The target is a NIPSNAP domain-containing protein from Actinomycetes.

Target sequence: MYQLRFYTLRTAEALQDYATVHWPRHIPSLRAFGVTTHGIWTDHDADTHRLVALIAYPDGADPGEVTAAYMASPEFAADMRGFDIGNIVDVEEVLLDPAALSPLS

Starting nanobody, numbered sequentially along the chain: QVQLQESGGGLVQAGGSLRLSCAASGTISKYAIMGWYRQAPGKEREFVATILDAGNINYADSVKGRFTISRDNAKNTVYLQMNSLKPEDTAVYYCAVIGLFGSGGTYWGQGTQVTVSS

Predicted starting complex, target first:
Amino acid sequence: MYQLRFYTLRTAEALQDYATVHWPRHIPSLRAFGVTTHGIWTDHDADTHRLVALIAYPDGADPGEVTAAYMASPEFAADMRGFDIGNIVDVEEVLLDPAALSPLS
Amino acid sequence: QVQLQESGGGLVQAGGSLRLSCAASGTISKYAIMGWYRQAPGKEREFVATILDAGNINYADSVKGRFTISRDNAKNTVYLQMNSLKPEDTAVYYCAVIGLFGSGGTYWGQGTQVTVSS
């Protein structure tokens, strides 16, 4: 099961920091919880201050339980260290099922 | 599902104080960000203050030193103490809970009006 995640940041500096420092930390930490990161992008429209991530949960896993476990972990606390949390102004999530011939299945 | 209920808004003279409260129904992760945003007529919603825990608090420059955010995790409630209020602080104030992972994204309250008269 895949999920698109959309993060809106207050400033371009916060977007750059989240994309280049903190999301790279999330990647190995998420993998330790069975979550694969397929990509992290910033919106081509620089005025949006938007980061997009595509992740995949383990087969048969409950996304809510897996992310709750990660967020309760010391890894999550370390991954967010030094980030000004007030710069995250919105988060959207979309759970996805692969189409029949999708290259990611 | 999280539902948010703001209270404490009202009319106050410049220099006065108000205390806003926002209670969340349901379970809130201790790692969810809680915060306050405001929207004045004809303007975009703007960040006011956020809190994750006592060591992770952020304020907009326009409210630093005048506003204090706090959080009571046992009550799933966030507070905003607003002192030295100015007419420029007049806005609808929104409570928010921002989940970084697996919480369904951002939840917003319905808003509470704060009006500061000169």

All structures and effects on binding here are computed predictions, not measurements.

## Trial 1: I57T

With I57T, predicted binding is essentially unaffected. Neither isoleucine nor the more polar threonine at this CDR2 position makes a lasting contact with the target, which probably explains the indifference. The starting nanobody remains the reference.

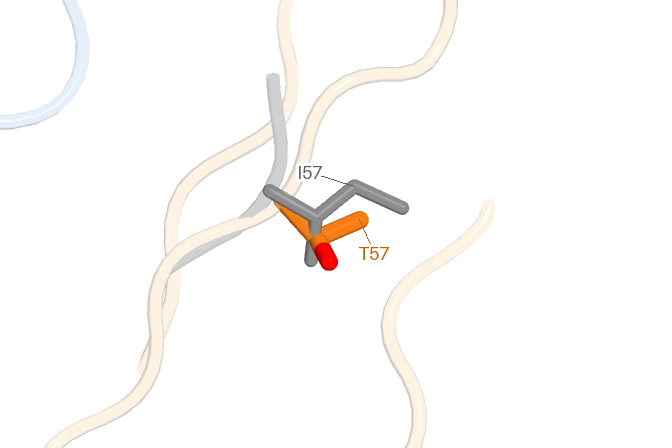
I57T, with the old binder overlaid on the new pose and no target residue near enough to draw; in close-ups, old side chains are gray, new ones orange and target residues blue. In every panel, a dashed line is a polar contact in that particular model; the text counts only contacts that most of the models share.

## Trial 2: L100D and T106R

The L100D, T106R variant shows a predicted loss of affinity and is dropped. In CDR3, L100 lies against target F76, M80 and I88, while T106 hydrogen-bonds to target D90 and the V91 backbone. The variant cannot be placed reliably. Burying an aspartate among hydrophobic residues is likely costly, though the bulky arginine could also contribute.

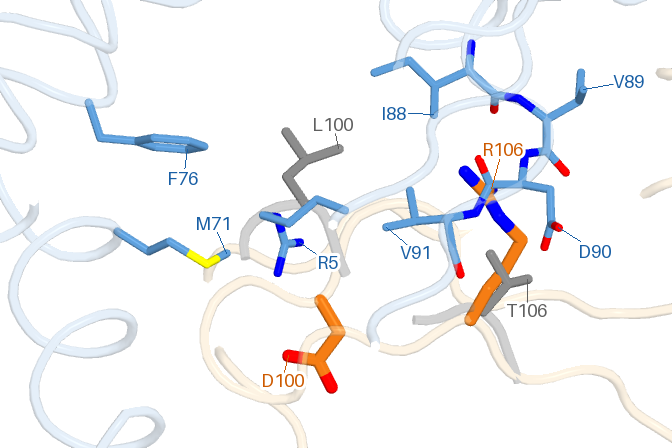
L100D and T106R overlaid on the earlier pose, with target F76, I88, D90 and V91.

## Trial 3: I98R

Our model suggests that I98R hinders recognition of the target. I98, in CDR3, rests on V89 and V91 of a target strand, and arginine yields no dependable pose. The valines presumably offer nothing to compensate a charge, and the reference stands.

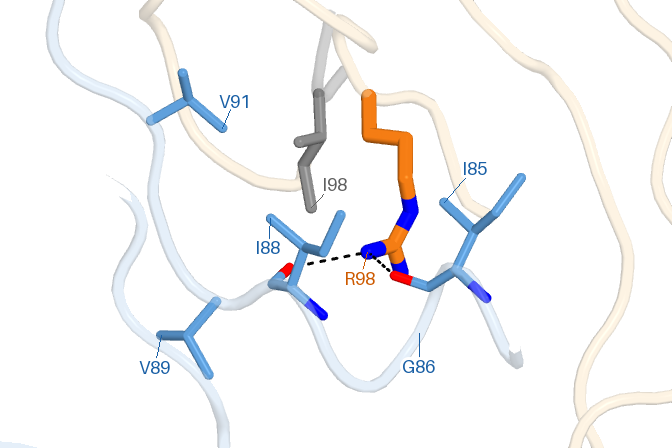
I98R with target I88, V89 and V91.

## Trial 4: T50P

The sequence containing T50P is predicted to bind much more tightly. T50, in CDR2, only grazes target G86, whereas proline settles against target I85 and the pose shifts. Its compact nonpolar ring plausibly suits the isoleucine, although the repositioning may matter as much. This becomes the reference.

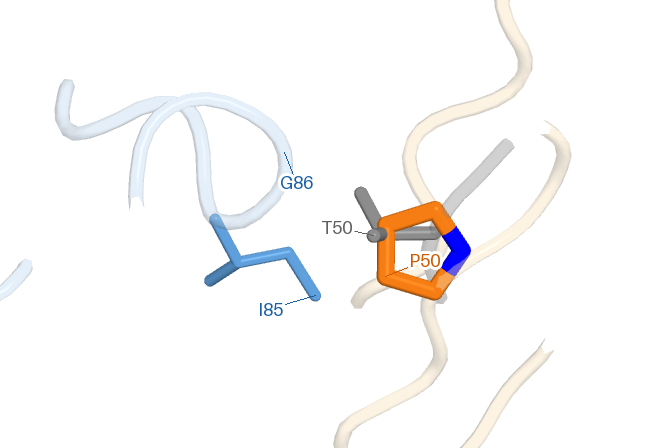
T50P with target I85 and G86.

## Trial 5: L100W and G104D

With L100W and G104D, predicted binding suffers badly. Besides its hydrophobic contacts, L100 hydrogen-bonds through its backbone to target R5 and Y7, while G104, also in CDR3, brushes target E93. No convincing complex emerges, and the pair is discarded. Tryptophan may be too large, or aspartate may repel E93.

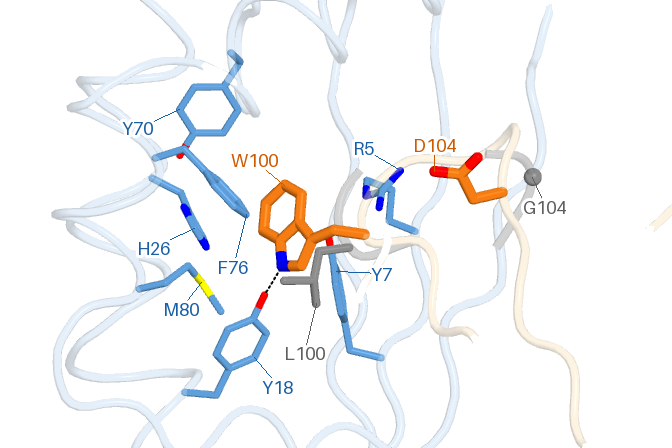
L100W and G104D with target R5, Y7, F76 and M80.

## Trial 6: Y31M

Variant Y31M is predicted to roughly match the reference and is not adopted. In CDR1, Y31 leans on target M71 and A72, and methionine keeps only M71. Small changes elsewhere run both ways: binder I33 reaches target I88, for example, while binder F101 stops stacking against target R5. An aromatic ring seems dispensable at position 31.

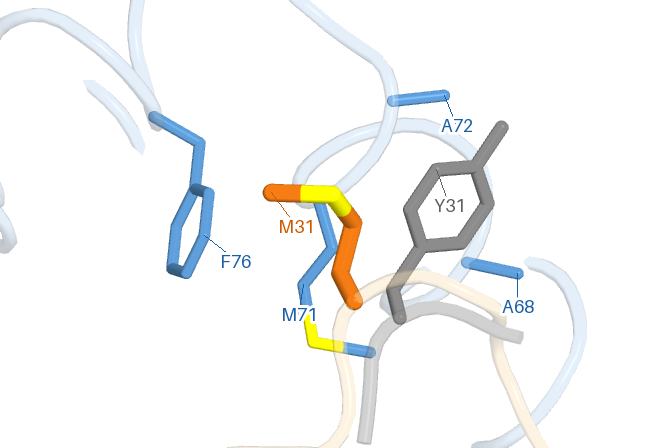
Y31M with target A68, M71, A72 and F76.

## Trial 7: G99D and L100I

Our model suggests that G99D with L100I strongly hinders recognition, so the reference stays. G99, in CDR3, skims target R5 and V91, whereas aspartate lies against target M71. I100 keeps the backbone hydrogen bonds but trades target M80 for I85, and binder P50 loses its hold on I85. A charge beside methionine, lost glycine flexibility or the differently branched isoleucine could each be responsible.

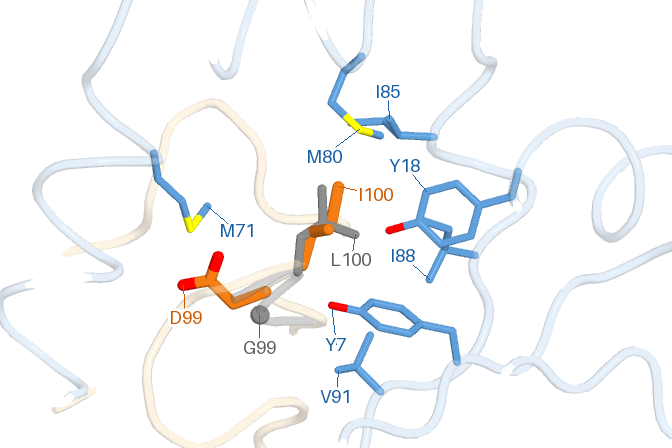
G99D and L100I with target M71, M80, I85 and I88.

## Trial 8: F101Y and G102N

The sequence containing F101Y and G102N, both in CDR3, is predicted to bind more tightly. Y101 retains phenylalanine's contacts with target R5, T67, Y70 and M71 but gives up W23, H26, L30 and F76. G102 offers just a backbone hydrogen bond to target E93. Asparagine keeps it, adds hydrogen bonds to target Q3, Y57, T67 and the P63 backbone, and nestles against P63 and G64. Meanwhile, binder L100 lets go of target Y7, M80 and I88.

The new polar network may outweigh the lost hydrophobic contact, though neither mutation can be credited alone. Both enter the reference.

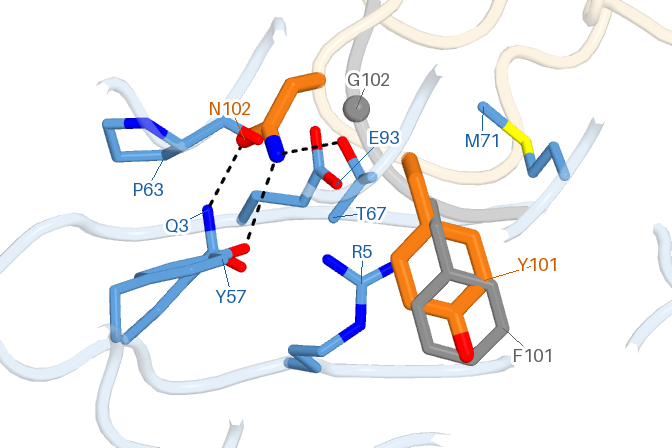
F101Y and G102N with target Q3, R5, Y57, P63, T67 and M71.

## Trial 9: N58D

With N58D, predicted binding suffers severely. N58, in CDR2, sits against target D84 and I85 and hydrogen-bonds to the I85 backbone. Aspartate cannot donate a side-chain hydrogen bond and brings negative charge toward D84, which may be why this particular sequence finds no reliable pose. The reference is unchanged.

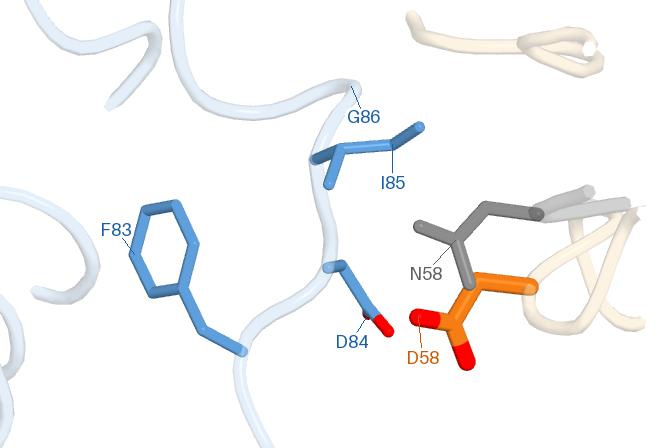
N58D overlaid on the earlier pose, with target D84, I85 and G86.

## Trial 10: K30R and N58D

The K30R, N58D variant shows a large predicted loss of affinity and is set aside. K30, in CDR1, has no persistent target contact, and arginine preserves its charge. The pose is again uncertain, as with N58D alone, so K30R offers no apparent compensation.

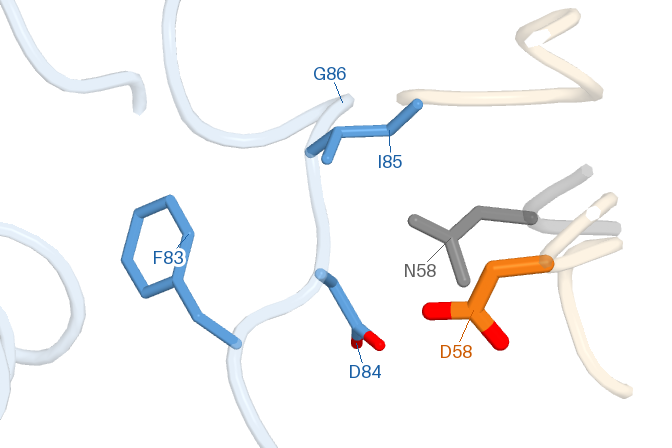
N58D from the K30R, N58D variant, overlaid on the earlier pose with target D84, I85 and G86.

## Trial 11: I51P and T106D

Our model suggests that I51P with T106D greatly hinders recognition. I51, in CDR2, has only a glancing contact with target I85, but T106 hydrogen-bonds to target D90 and the V91 backbone. The variant has no trustworthy pose and is dropped. Aspartate would face the like-charged D90, and proline could distort the nanobody's own strand.

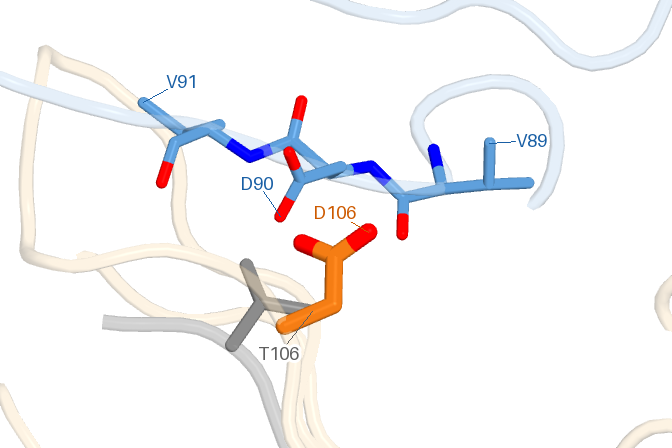
T106D overlaid on the earlier pose, with target V89, D90 and V91.

## Trial 12: Y31W and G105H

The sequence containing Y31W and G105H is predicted to bind far more loosely. Y31 covers A68, M71 and A72 on a target helix, while G105, in CDR3, makes no regular contact. The complex becomes ill-defined, and the reference stands. Tryptophan may crowd the helix, or histidine may disfavor a loop shape that glycine allows.

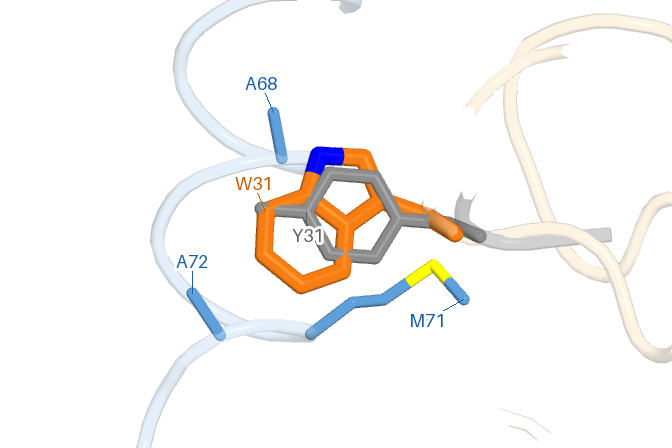
Y31W with target A68, M71 and A72.

## Trial 13: N56V and Y101R

With N56V and Y101R, predicted binding deteriorates sharply, and neither is kept. N56, in CDR2, is at the fringe of target I85, whereas Y101 fits against target R5, T67, Y70 and M71. No credible pose remains. Replacing that ring with a positive charge near R5 is a likely cause, though valine's effect is unresolved.

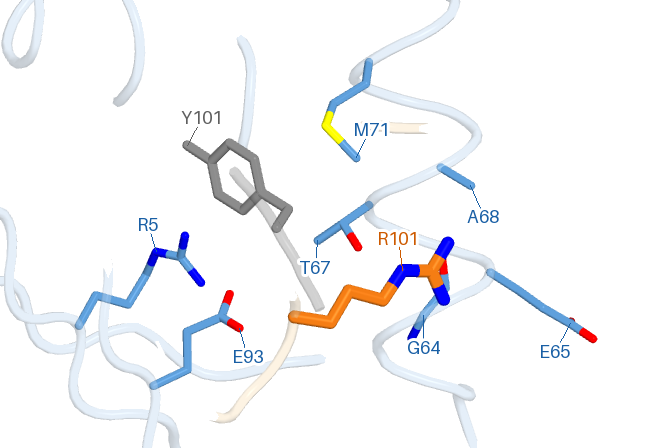
Y101R overlaid on the earlier pose, with target R5, T67 and M71.

## Trial 14: N58D and N102G

The N58D, N102G variant shows a steep predicted drop in affinity, with no well-defined pose, and is discarded. Glycine removes the amide that links position 102 to target Q3, Y57 and T67. Since N58D alone already causes a large predicted loss, we learn little about the value of that amide.

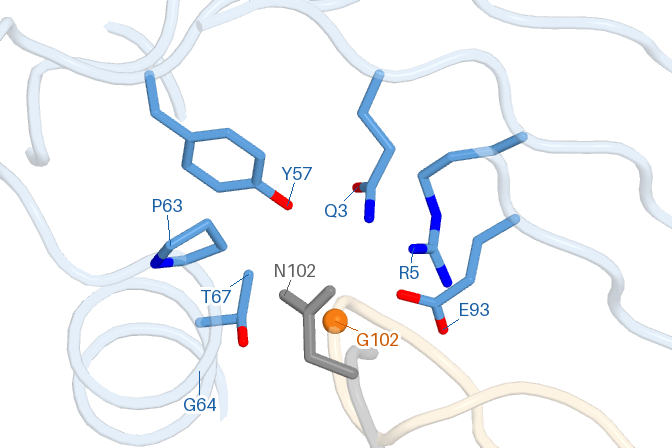
N102G with target Q3, Y57, P63 and T67.

## Trial 15: I98V and N102T

Our model suggests that I98V with N102T severely hinders recognition. I98 spans target I88 through V91, and valine offers less nonpolar surface. Threonine is polar but branched, and probably cannot reach all of N102's hydrogen-bond partners. Either change could account for the uncertain pose, and the reference stays.

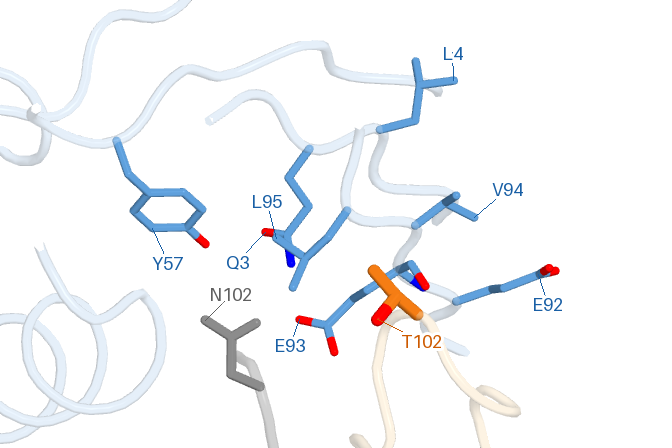
N102T overlaid on the earlier pose, with target Q3, Y57 and E93.

## Trial 16: I33V and Y101F

The sequence containing I33V and Y101F is expected to bind much more loosely. It has no dependable pose and is dropped. Valine shortens the CDR1 side chain that meets target I85, and phenylalanine removes the hydroxyl from the ring beside target R5 and T67. Earlier references accommodate F101, so the cause may be I33V, or a preference for tyrosine once N102 is present.

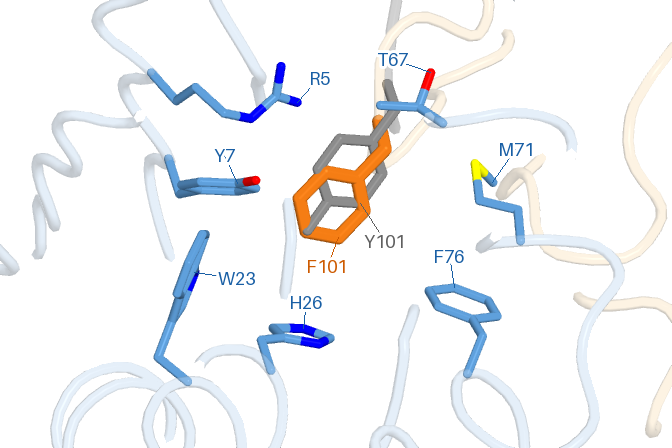
Y101F with target R5, W23, H26, T67 and M71.

## Trial 17: G55D and N58D

With G55D and N58D, predicted binding improves. Neither glycine nor aspartate at CDR2 position 55 keeps a contact with the target. Compared with asparagine, D58 shifts its packing and its hydrogen bond to the target backbone from I85 to G86, while staying close to the like-charged D84. Binder Y37 and W108 lose contact with target G86 and V89, respectively.

Comparison with trial 9 shows that G55D reverses the predicted effect of N58D. The contacts do not explain why, though a change in CDR2 conformation is conceivable. Both mutations enter the reference.

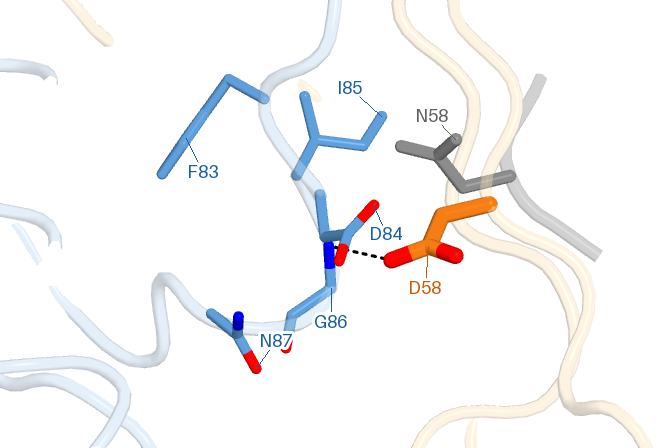
N58D with target D84, I85, G86 and N87.

## Trial 18: Y31N and N102F

The Y31N, N102F variant shows a large predicted loss of affinity and is not kept. Asparagine puts a small polar group where Y31 meets target M71 and A72, while phenylalanine puts a bulky ring where N102's amide hydrogen-bonds to the target. Both look like chemical mismatches, and either could explain the lack of a reliable pose.

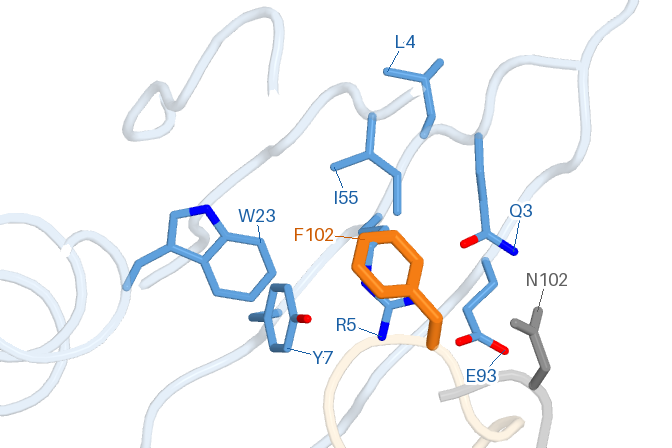
N102F overlaid on the earlier pose, with target Q3, R5 and E93.

## Trial 19: L52I and N56A

Our model suggests that L52I with N56A strongly hinders recognition. Both CDR2 residues lie lightly against target M80 and I85, with L52 also near F76. Such marginal contacts do not explain why the pose becomes uncertain, and the reference is retained.

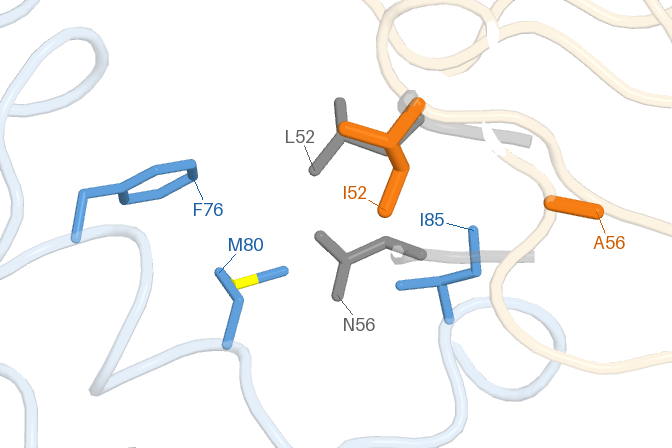
L52I and N56A overlaid on the earlier pose, with target F76, M80 and I85.

## What the target wants

The best design overall is the trial 17 variant, carrying T50P, G55D, N58D, F101Y and G102N. It has a confidently modelled interface and is predicted to bind far better than the starting nanobody.

Final sequence: QVQLQESGGGLVQAGGSLRLSCAASGTISKYAIMGWYRQAPGKEREFVAPILDADNIDYADSVKGRFTISRDNAKNTVYLQMNSLKPEDTAVYYCAVIGLYNSGGTYWGQGTQVTVSS

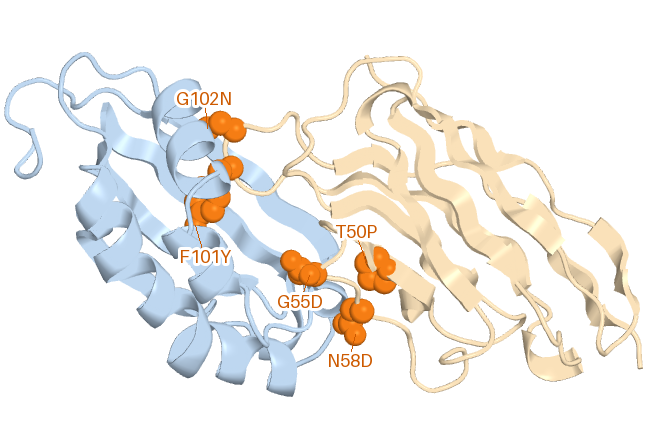
The final complex, with the target pale blue, the binder pale orange and side chains that differ from the start as orange spheres.

The predictions favor nonpolar side chains along target I85 to V91: binder I33 against I85 and I88, P50 against I85 and G86, and I98 along I88 to V91. T50P is the only mutation to bring a predicted gain by itself. Framework F47 adds contact with target R10 and G86, and at position 31 either tyrosine or methionine appears to suit target M71.

In CDR3, they favor an aromatic ring at 101 against target R5, T67, Y70 and M71, next to an amide at 102 that hydrogen-bonds to target Q3, Y57 and T67. Tyrosine and asparagine are supported as a pair. L100, with its backbone bonded to target R5, and T106, with its hydroxyl facing target D90, are also worth keeping.

The predictions argue against arginine at 98 and, less directly because those mutations come in pairs, against charge at 99 to 101 or 106 and extra bulk at 100 or 102. Aspartate at 58, beside target D84, is favored only together with D55, so even a residue with no target contact should be judged in the context of its loop.